# Tuning a helical minibinder against acylphosphatase

The target was an acylphosphatase from Lactobacillales, a small enzyme that hydrolyses acyl phosphates. Its binding site comprised two loops, the start of a helix and neighbouring strands, offering both positive charges and hydrophobic surfaces.

Target sequence: MRTVQLTVFGRVQGVGFRFSTKRLADKIGVSGIVRNLIDGSVYIEASGSNKQIEKFISSIKASPSPYGKVTRVDLEEIKPSNYHGFQVTD

Starting 71-residue binder: MRYTREEIDYILIEVKRRAYEIKKRDTSEEGDERIANLLQGFQNLLKRNLDAAKISRYADRIDDFLLELAQ

Here is the predicted structure of the unmutated complex.
Amino acid sequence: MRTVQLTVFGRVQGVGFRFSTKRLADKIGVSGIVRNLIDGSVYIEASGSNKQIEKFISSIKASPSPYGKVTRVDLEEIKPSNYHGFQVTD
Amino acid sequence: MRYTREEIDYILIEVKRRAYEIKKRDTSEEGDERIANLLQGFQNLLKRNLDAAKISRYADRIDDFLLELAQ
Repeated sequence: MRTVQLTVFGRVQGVGFRFSTKRLADKIGVSGIVRNLIDGSVYIEASGSNKQIEKFISSIKASPSPYGKVTRVDLEEIKPSNYHGFQVTD
Repeated sequence: MRYTREEIDYILIEVKRRAYEIKKRDTSEEGDERIANLLQGFQNLLKRNLDAAKISRYADRIDDFLLELAQ
């Protein structure tokens, strides 16, 4: 099991990125959260198997929204948390 | 150039209408790119006119619209 934090930069707010991220997470089976940050980035916490997390990260980098464009992803390993599925917060 | 909040709301209505018409007429990758360009134009307008908190609220409204558009 891995739990990661992603901060996603680019054309990622106002393009359906958060809802597309939730759809992706539910499809892969990853739990966690996604929300917009005030600096224009998208913040994600994600927990799953190593294979699930690798697939999730790759898909985020390619943008889960057809209207978005990801230019940078900052990745950090974090402690597990109790998630109830994958939720859009804020 | 600065827009009032009421003018920005009107512009959002037109952005939604144009996005809907593009989606209705063209479901290809070219249609998606036209919608993405339209949204980018609106995002640039927001950045020139509003603070981050207000921009975030417009981002939420656009996400709700795009969820509806995908159905």

All structures and binding outcomes here were predicted computationally, and none was measured experimentally.

Initially, the binder's second helix lay against target Arg11, Val15, Pro66 and Tyr67, while its third ran along target Gln13 to Phe19. Each candidate was made from, and compared with, the best design so far, called the reference.

## 1. I62A + L66P

I62A + L66P left predicted affinity about unchanged. Binder Ile62 had rested on target Gly14, and binder Leu66 on target Val15 and Tyr67. The candidate could not be placed reliably, so contacts did not explain why a helix-breaking proline carried no apparent cost.

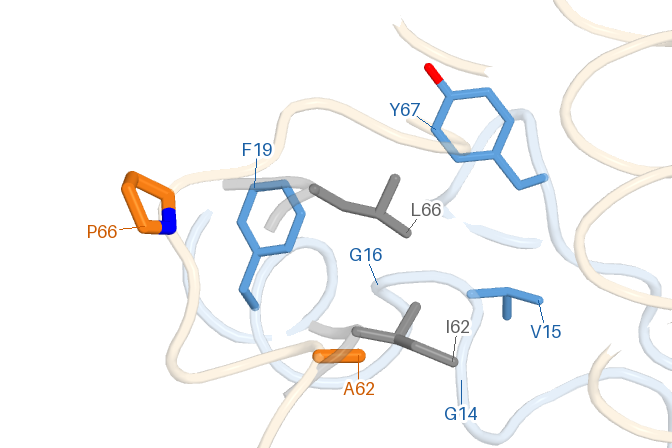
I62A + L66P overlaid on the reference pose, with old side chains gray, new ones orange, and target residues including Gly14, Val15 and Tyr67 blue. These views use one predicted model apiece and draw its polar contacts as dashes; the text follows the consensus of the predictions, so the two can differ.

## 2. D63M + L66V

Predicted affinity fell with D63M + L66V. Binder Asp63 had hydrogen-bonded to the target's Gly16 backbone and formed a salt bridge with its Arg18. Methionine could replace neither interaction, a plausible cause, although valine also shortened a packing side chain and the new pose was uncertain.

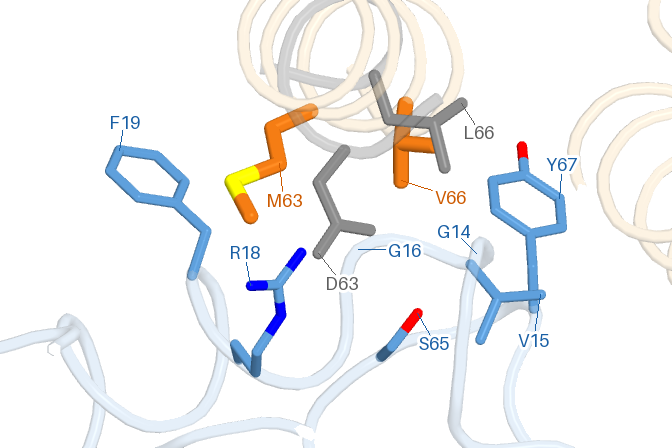
D63M + L66V near target Val15, Gly16, Arg18 and Tyr67.

## 3. Q40E + D63L

Q40E + D63L ranked worse. Binder Gln40 had lain against target Arg11, where glutamate might have been welcome, but leucine removed the charge facing target Arg18. No dependable pose emerged to help separate these effects.

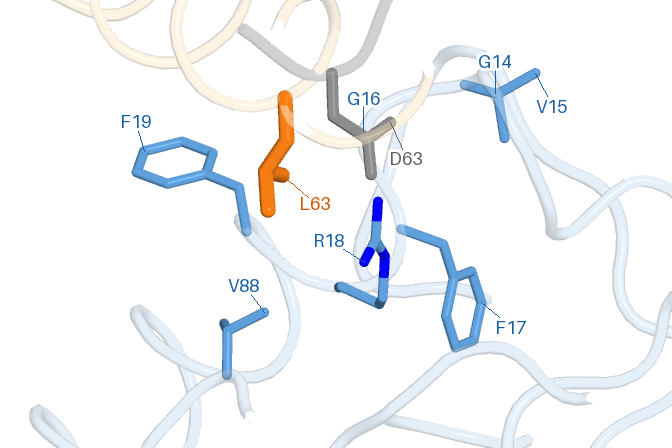
D63L beside target Gly16, Arg18 and Phe19.

## 4. A36G + L67P

A36G + L67P ranked about level with the reference. Binder Ala36 had contacted target Tyr67, and binder Leu67 had met target Phe19. Both replacements tend to destabilise helices, and the unresolved binding geometry left the neutral result unexplained.

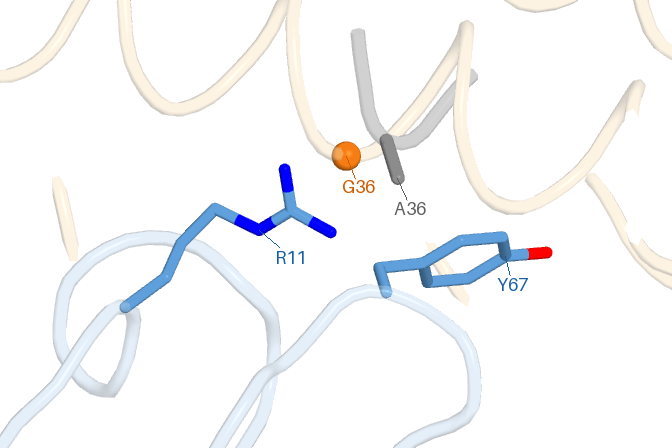
A36G with target Arg11 and Tyr67.

## 5. L39E + D60G

With L39E + D60G, predicted affinity decreased. Binder Leu39 had nestled against target Val15 and Tyr67, while binder Asp60 paired with target Arg18. Placement was uncertain, but either putting a charge on a hydrophobic patch or deleting a salt bridge could have hurt.

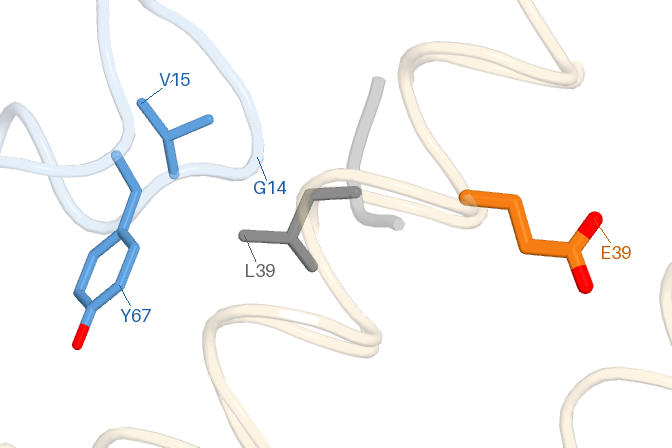
L39E near target Gly14, Val15 and Tyr67.

## 6. D63E + L69W

The candidate carrying D63E + L69W ranked worse and lacked a reliable pose. Glutamate kept the charge of binder Asp63 but was perhaps too long to fit against the target's Gly16 backbone. Tryptophan also added bulk where binder Leu69 had only grazed target Tyr67.

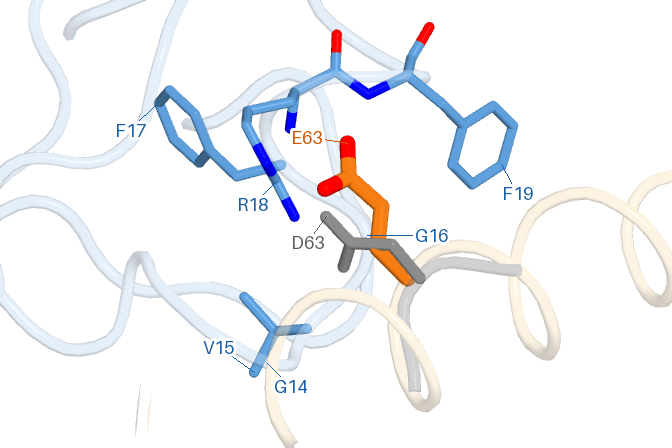
D63E overlaid on the reference pose, beside target Gly16 and Arg18.

## 7. I35F + D63E

I35F + D63E lowered predicted affinity. Binder Ile35 had leaned on target Tyr67, and where phenylalanine would sit remained unclear. A second decline with D63E suggested that length mattered as well as charge, though neither candidate isolated it.

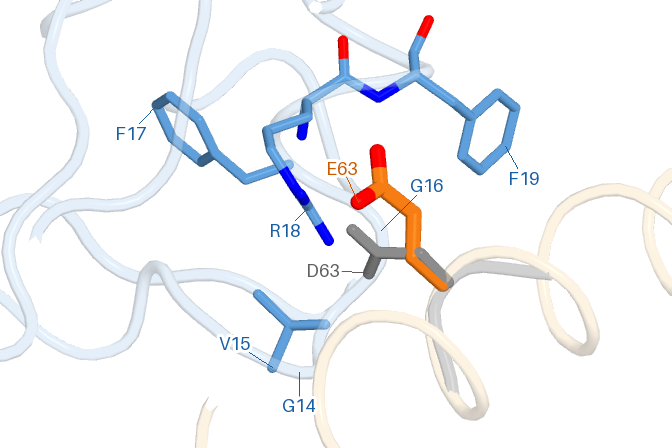
D63E superimposed on the reference pose, with target Gly14 through Phe19.

## 8. A36G + S56N

Predicted affinity rose sharply with A36G + S56N, and this candidate replaced the starting design as the reference. Binder Asn56 hydrogen-bonded to target Asn36, whereas serine had found no steady partner. Binder Gly36 gave up alanine's packing and only brushed target Arg11, Val15 and Tyr67.

Elsewhere, binder Lys23 gained a hydrogen bond to target Tyr67, and binder Glu33 gained salt bridges to target Arg11 and Lys69. Removing a methyl group may have let the second helix settle closer. However, A36G had brought no gain alongside L67P, and neither mutation could be credited alone.

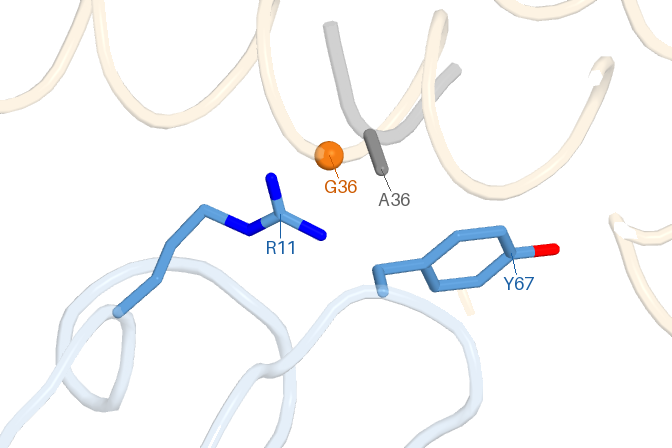
A36G beside target Arg11 and Tyr67.

## 9. Q43F + I62V

Q43F + I62V ranked far worse. Binder Phe43 kept glutamine's contact with target Gln13 and also reached target Gly14, which binder position 62 skimmed both before and after. These contacts did not explain the drop, though an aromatic ring may have suited the polar neighbour poorly.

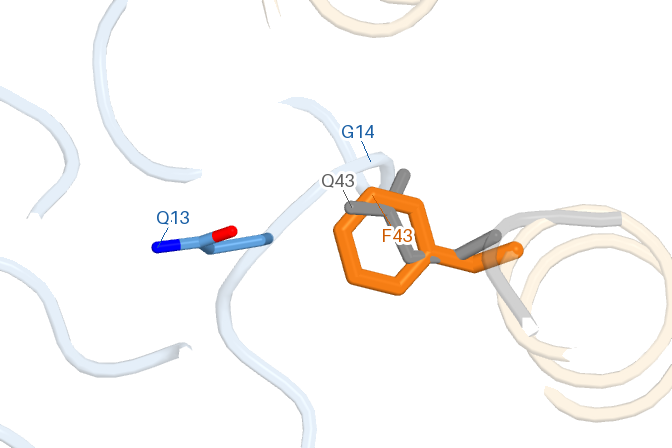
Q43F with target Gln13 and Gly14.

## 10. L39H + I62V

L39H + I62V increased predicted affinity, and both mutations were carried forward. Binder His39 traded leucine's packing against target Val15 and Tyr67 for light contact with target Gly14 and Val15. Binder Val62 and Gln43 now sat against target Gly14.

Hydrogen bonds appeared from binder Lys47 to target Gln13 and between the binder's Ala59 backbone and target Arg18, while binder Ala52 left target Ile38. The pattern suggested a small repositioning around the loop. Since candidate 9 shared I62V, the contrast between them pointed to the accompanying mutations.

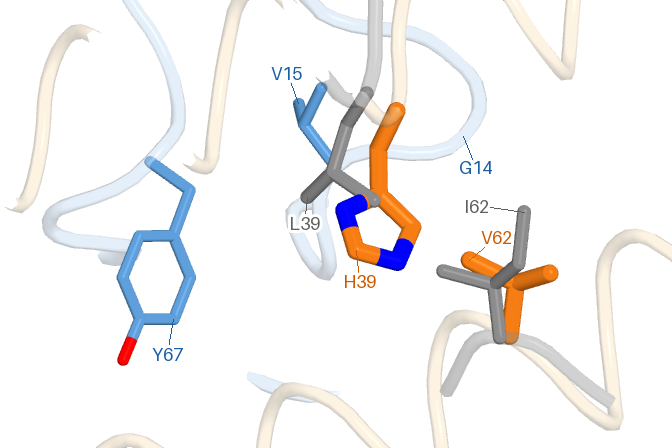
L39H + I62V near target Gly14, Val15 and Tyr67.

## 11. N37E + D64E

N37E + D64E ranked better and became the reference. Binder Glu37 lost asparagine's hydrogen bond to target Arg11, retaining only slight contact, and binder Glu64 lay on target Phe19 as aspartate had. Binder Gln43 and Lys47 lost their respective contacts with target Gly14 and Gln13. Contacts therefore did not explain the gain, although the added negative charge may have complemented this basic site.

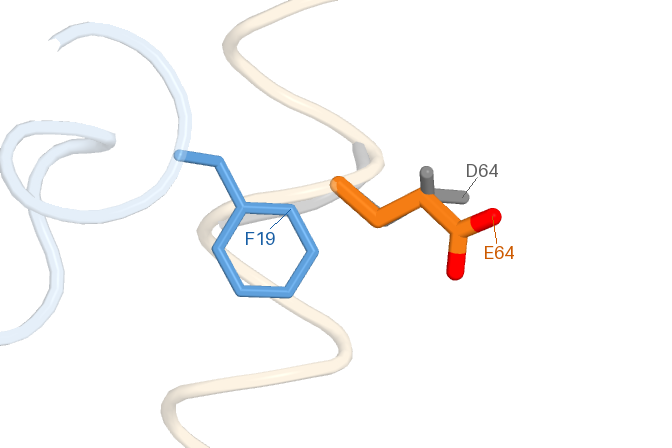
D64E beside target Phe19.

## 12. D32H + A59D

Predicted affinity held roughly steady with D32H + A59D, so the reference stayed. Binder His32 preserved packing against target Pro66 and Tyr67. Binder Asp59 kept the backbone bond to target Arg18 and added a hydrogen bond to target Asn36. Binder Lys47 regained target Gln13, but binder Lys23 lost target Tyr67, so gains and losses may have cancelled.

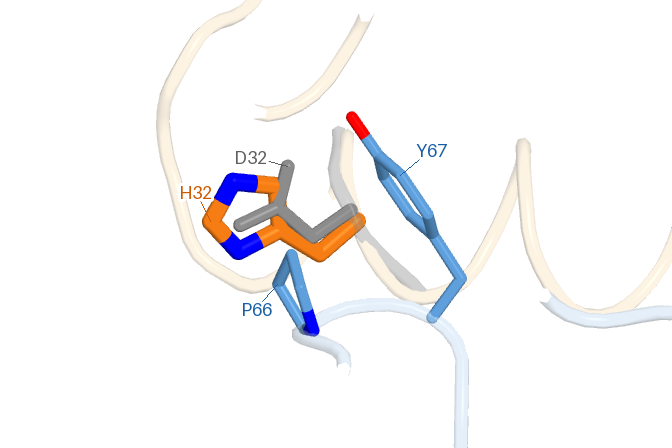
D32H with target Pro66 and Tyr67.

## 13. E37T + D63V

Predicted affinity fell steeply with E37T + D63V, and no trustworthy pose remained. Binder Glu37 had scarcely reached target Arg11. By contrast, binder Asp63 had by then been hydrogen-bonding to the target backbone from Gly16 through Phe19 while pairing with target Arg18. Exposed amides at the start of a helix favor an anion, making the loss of this carboxylate the likelier cause.

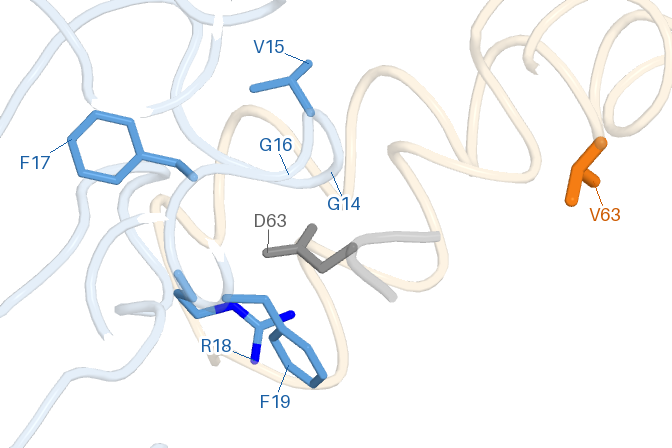
D63V overlaid on the reference pose, near target Gly16 through Phe19.

## 14. N56Y + L69S

N56Y + L69S ranked much worse. In the reference, binder Asn56 and Leu69 made only glancing contact with target Asn36 and Tyr67, respectively. Tyrosine may have crowded the interface, or serine weakened the binder's helix, but the uncertain pose settled neither possibility.

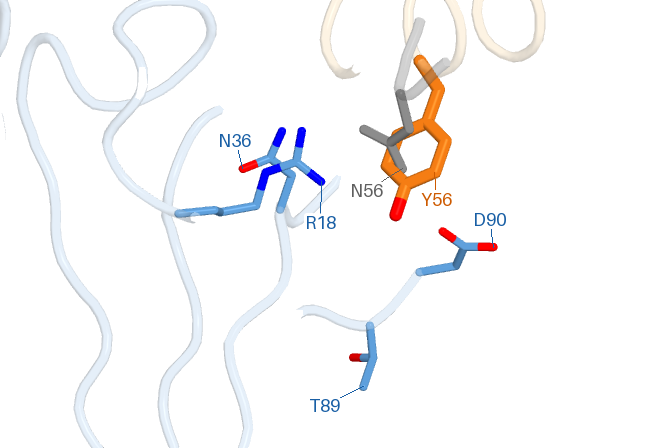
N56Y near target Arg18, Asn36, Thr89 and Asp90.

## 15. E33L + G36Y

A large decrease in predicted affinity followed E33L + G36Y. Leucine could not sustain binder Glu33's salt bridges with target Arg11 and Lys69. Tyrosine probably lacked room where binder Gly36 had approached target Arg11, Val15 and Tyr67, although the candidate could not be positioned with confidence.

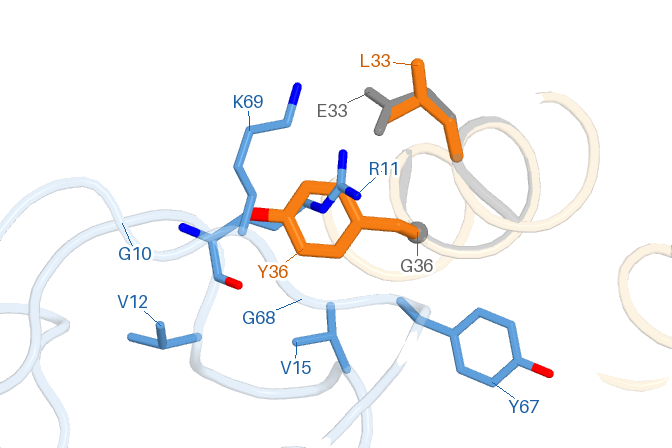
E33L + G36Y overlaid on the reference pose, with target Arg11, Val15, Tyr67 and Lys69.

## 16. I35Y + E37I

I35Y + E37I ranked far worse, without a well-defined pose. Binder Ile35 had supported target Tyr67, and binder Glu37 had lain near target Arg11. As in candidate 7, an aromatic residue at binder position 35 may have been too bulky, though lost negative charge could also have contributed.

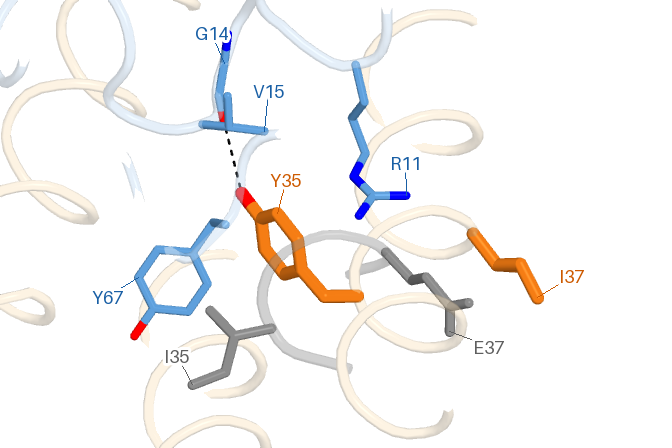
I35Y + E37I near target Arg11, Val15 and Tyr67.

## 17. Q40F + E64Y

With Q40F + E64Y, predicted affinity decreased greatly. Binder Phe40 kept contact with target Arg11 and added target Val15, binder Tyr64 stayed on target Phe19, and binder Gln43 returned to target Gly14. However, binder Asp63 lost its hydrogen bonds to the backbone of target Phe17 and Phe19. The larger side chains may have added packing at the price of unseating that aspartate.

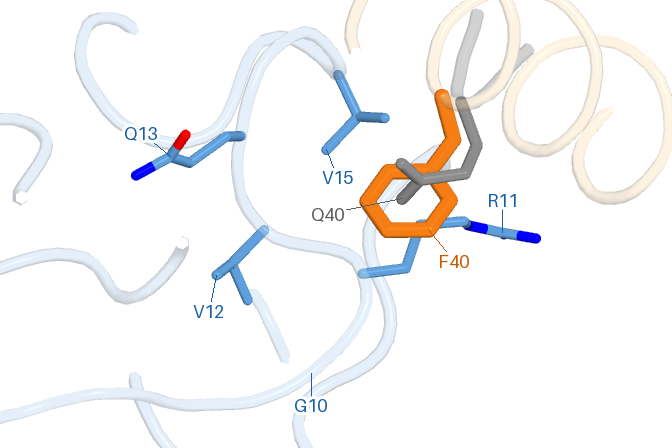
Q40F beside target Arg11, Gln13 and Val15.

## 18. A59G + L66I

A59G + L66I ranked much worse, and its placement was unreliable. Binder Ala59 had bonded to target Arg18 through its backbone, while binder Leu66 covered target Val15, Gly16 and Tyr67. Glycine may have loosened the helix, or isoleucine fitted poorly, although the starting design had tolerated even proline there without ranking lower.

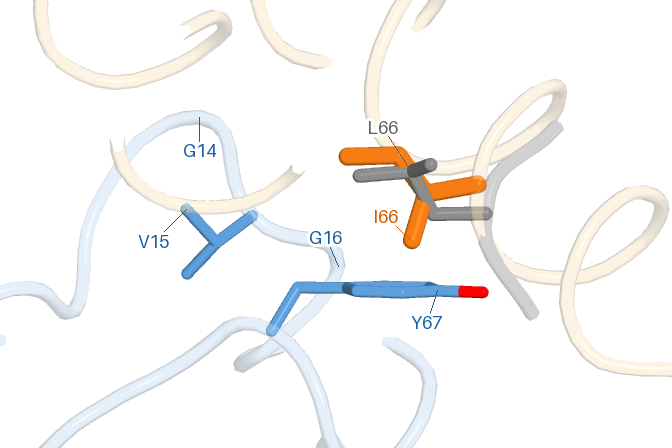
L66I near target Val15, Gly16 and Tyr67.

## The resulting design and what the target favored

Candidate 11 was the best overall, carrying A36G + N37E + L39H + S56N + I62V + D64E. It ranked far better than the start, and its interface was confidently predicted.

Final sequence: MRYTREEIDYILIEVKRRAYEIKKRDTSEEGDERIGELHQGFQNLLKRNLDAAKINRYADRVDEFLLELAQ

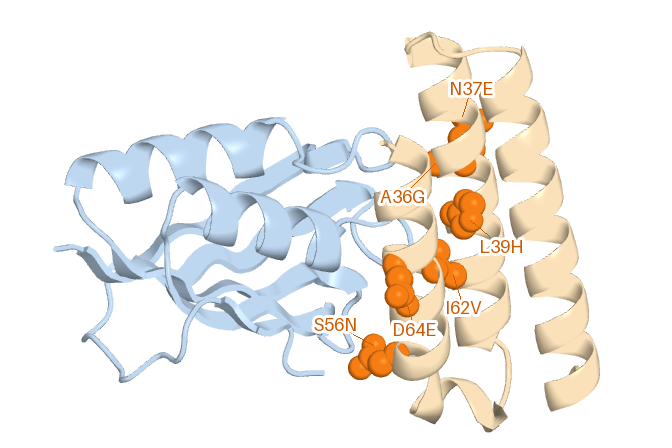
The final complex, with the target pale blue, the binder pale orange and side chains differing from the start as orange spheres.

The predictions favored an aspartate at binder position 63, seated against the target's Gly16 to Phe19 backbone and paired with its Arg18. Every candidate replacing it ranked worse, even with glutamate, though each carried a second mutation. Other acidic residues matched the site's positive charges: binder Asp60 met target Arg18, and binder Glu33 met target Arg11 and Lys69.

Around these charges, the modelled interface favored modest aliphatic side chains: binder Ile35, Leu66 and Ala70 against target Tyr67, binder Val62 against target Gly14, and binder Leu67 against target Phe19. The binder's polar Lys23, Asp32, Gln40, Gln43 and Glu64 completed the surface. Gains came in pairs, with binder Gly36 accompanying Asn56, His39 accompanying Val62, and Glu37 accompanying Glu64.

The predictions disfavored removing the salt-bridging acids or adding large aromatic rings. Every candidate that introduced phenylalanine, tyrosine or tryptophan ranked worse, even when it gained packing.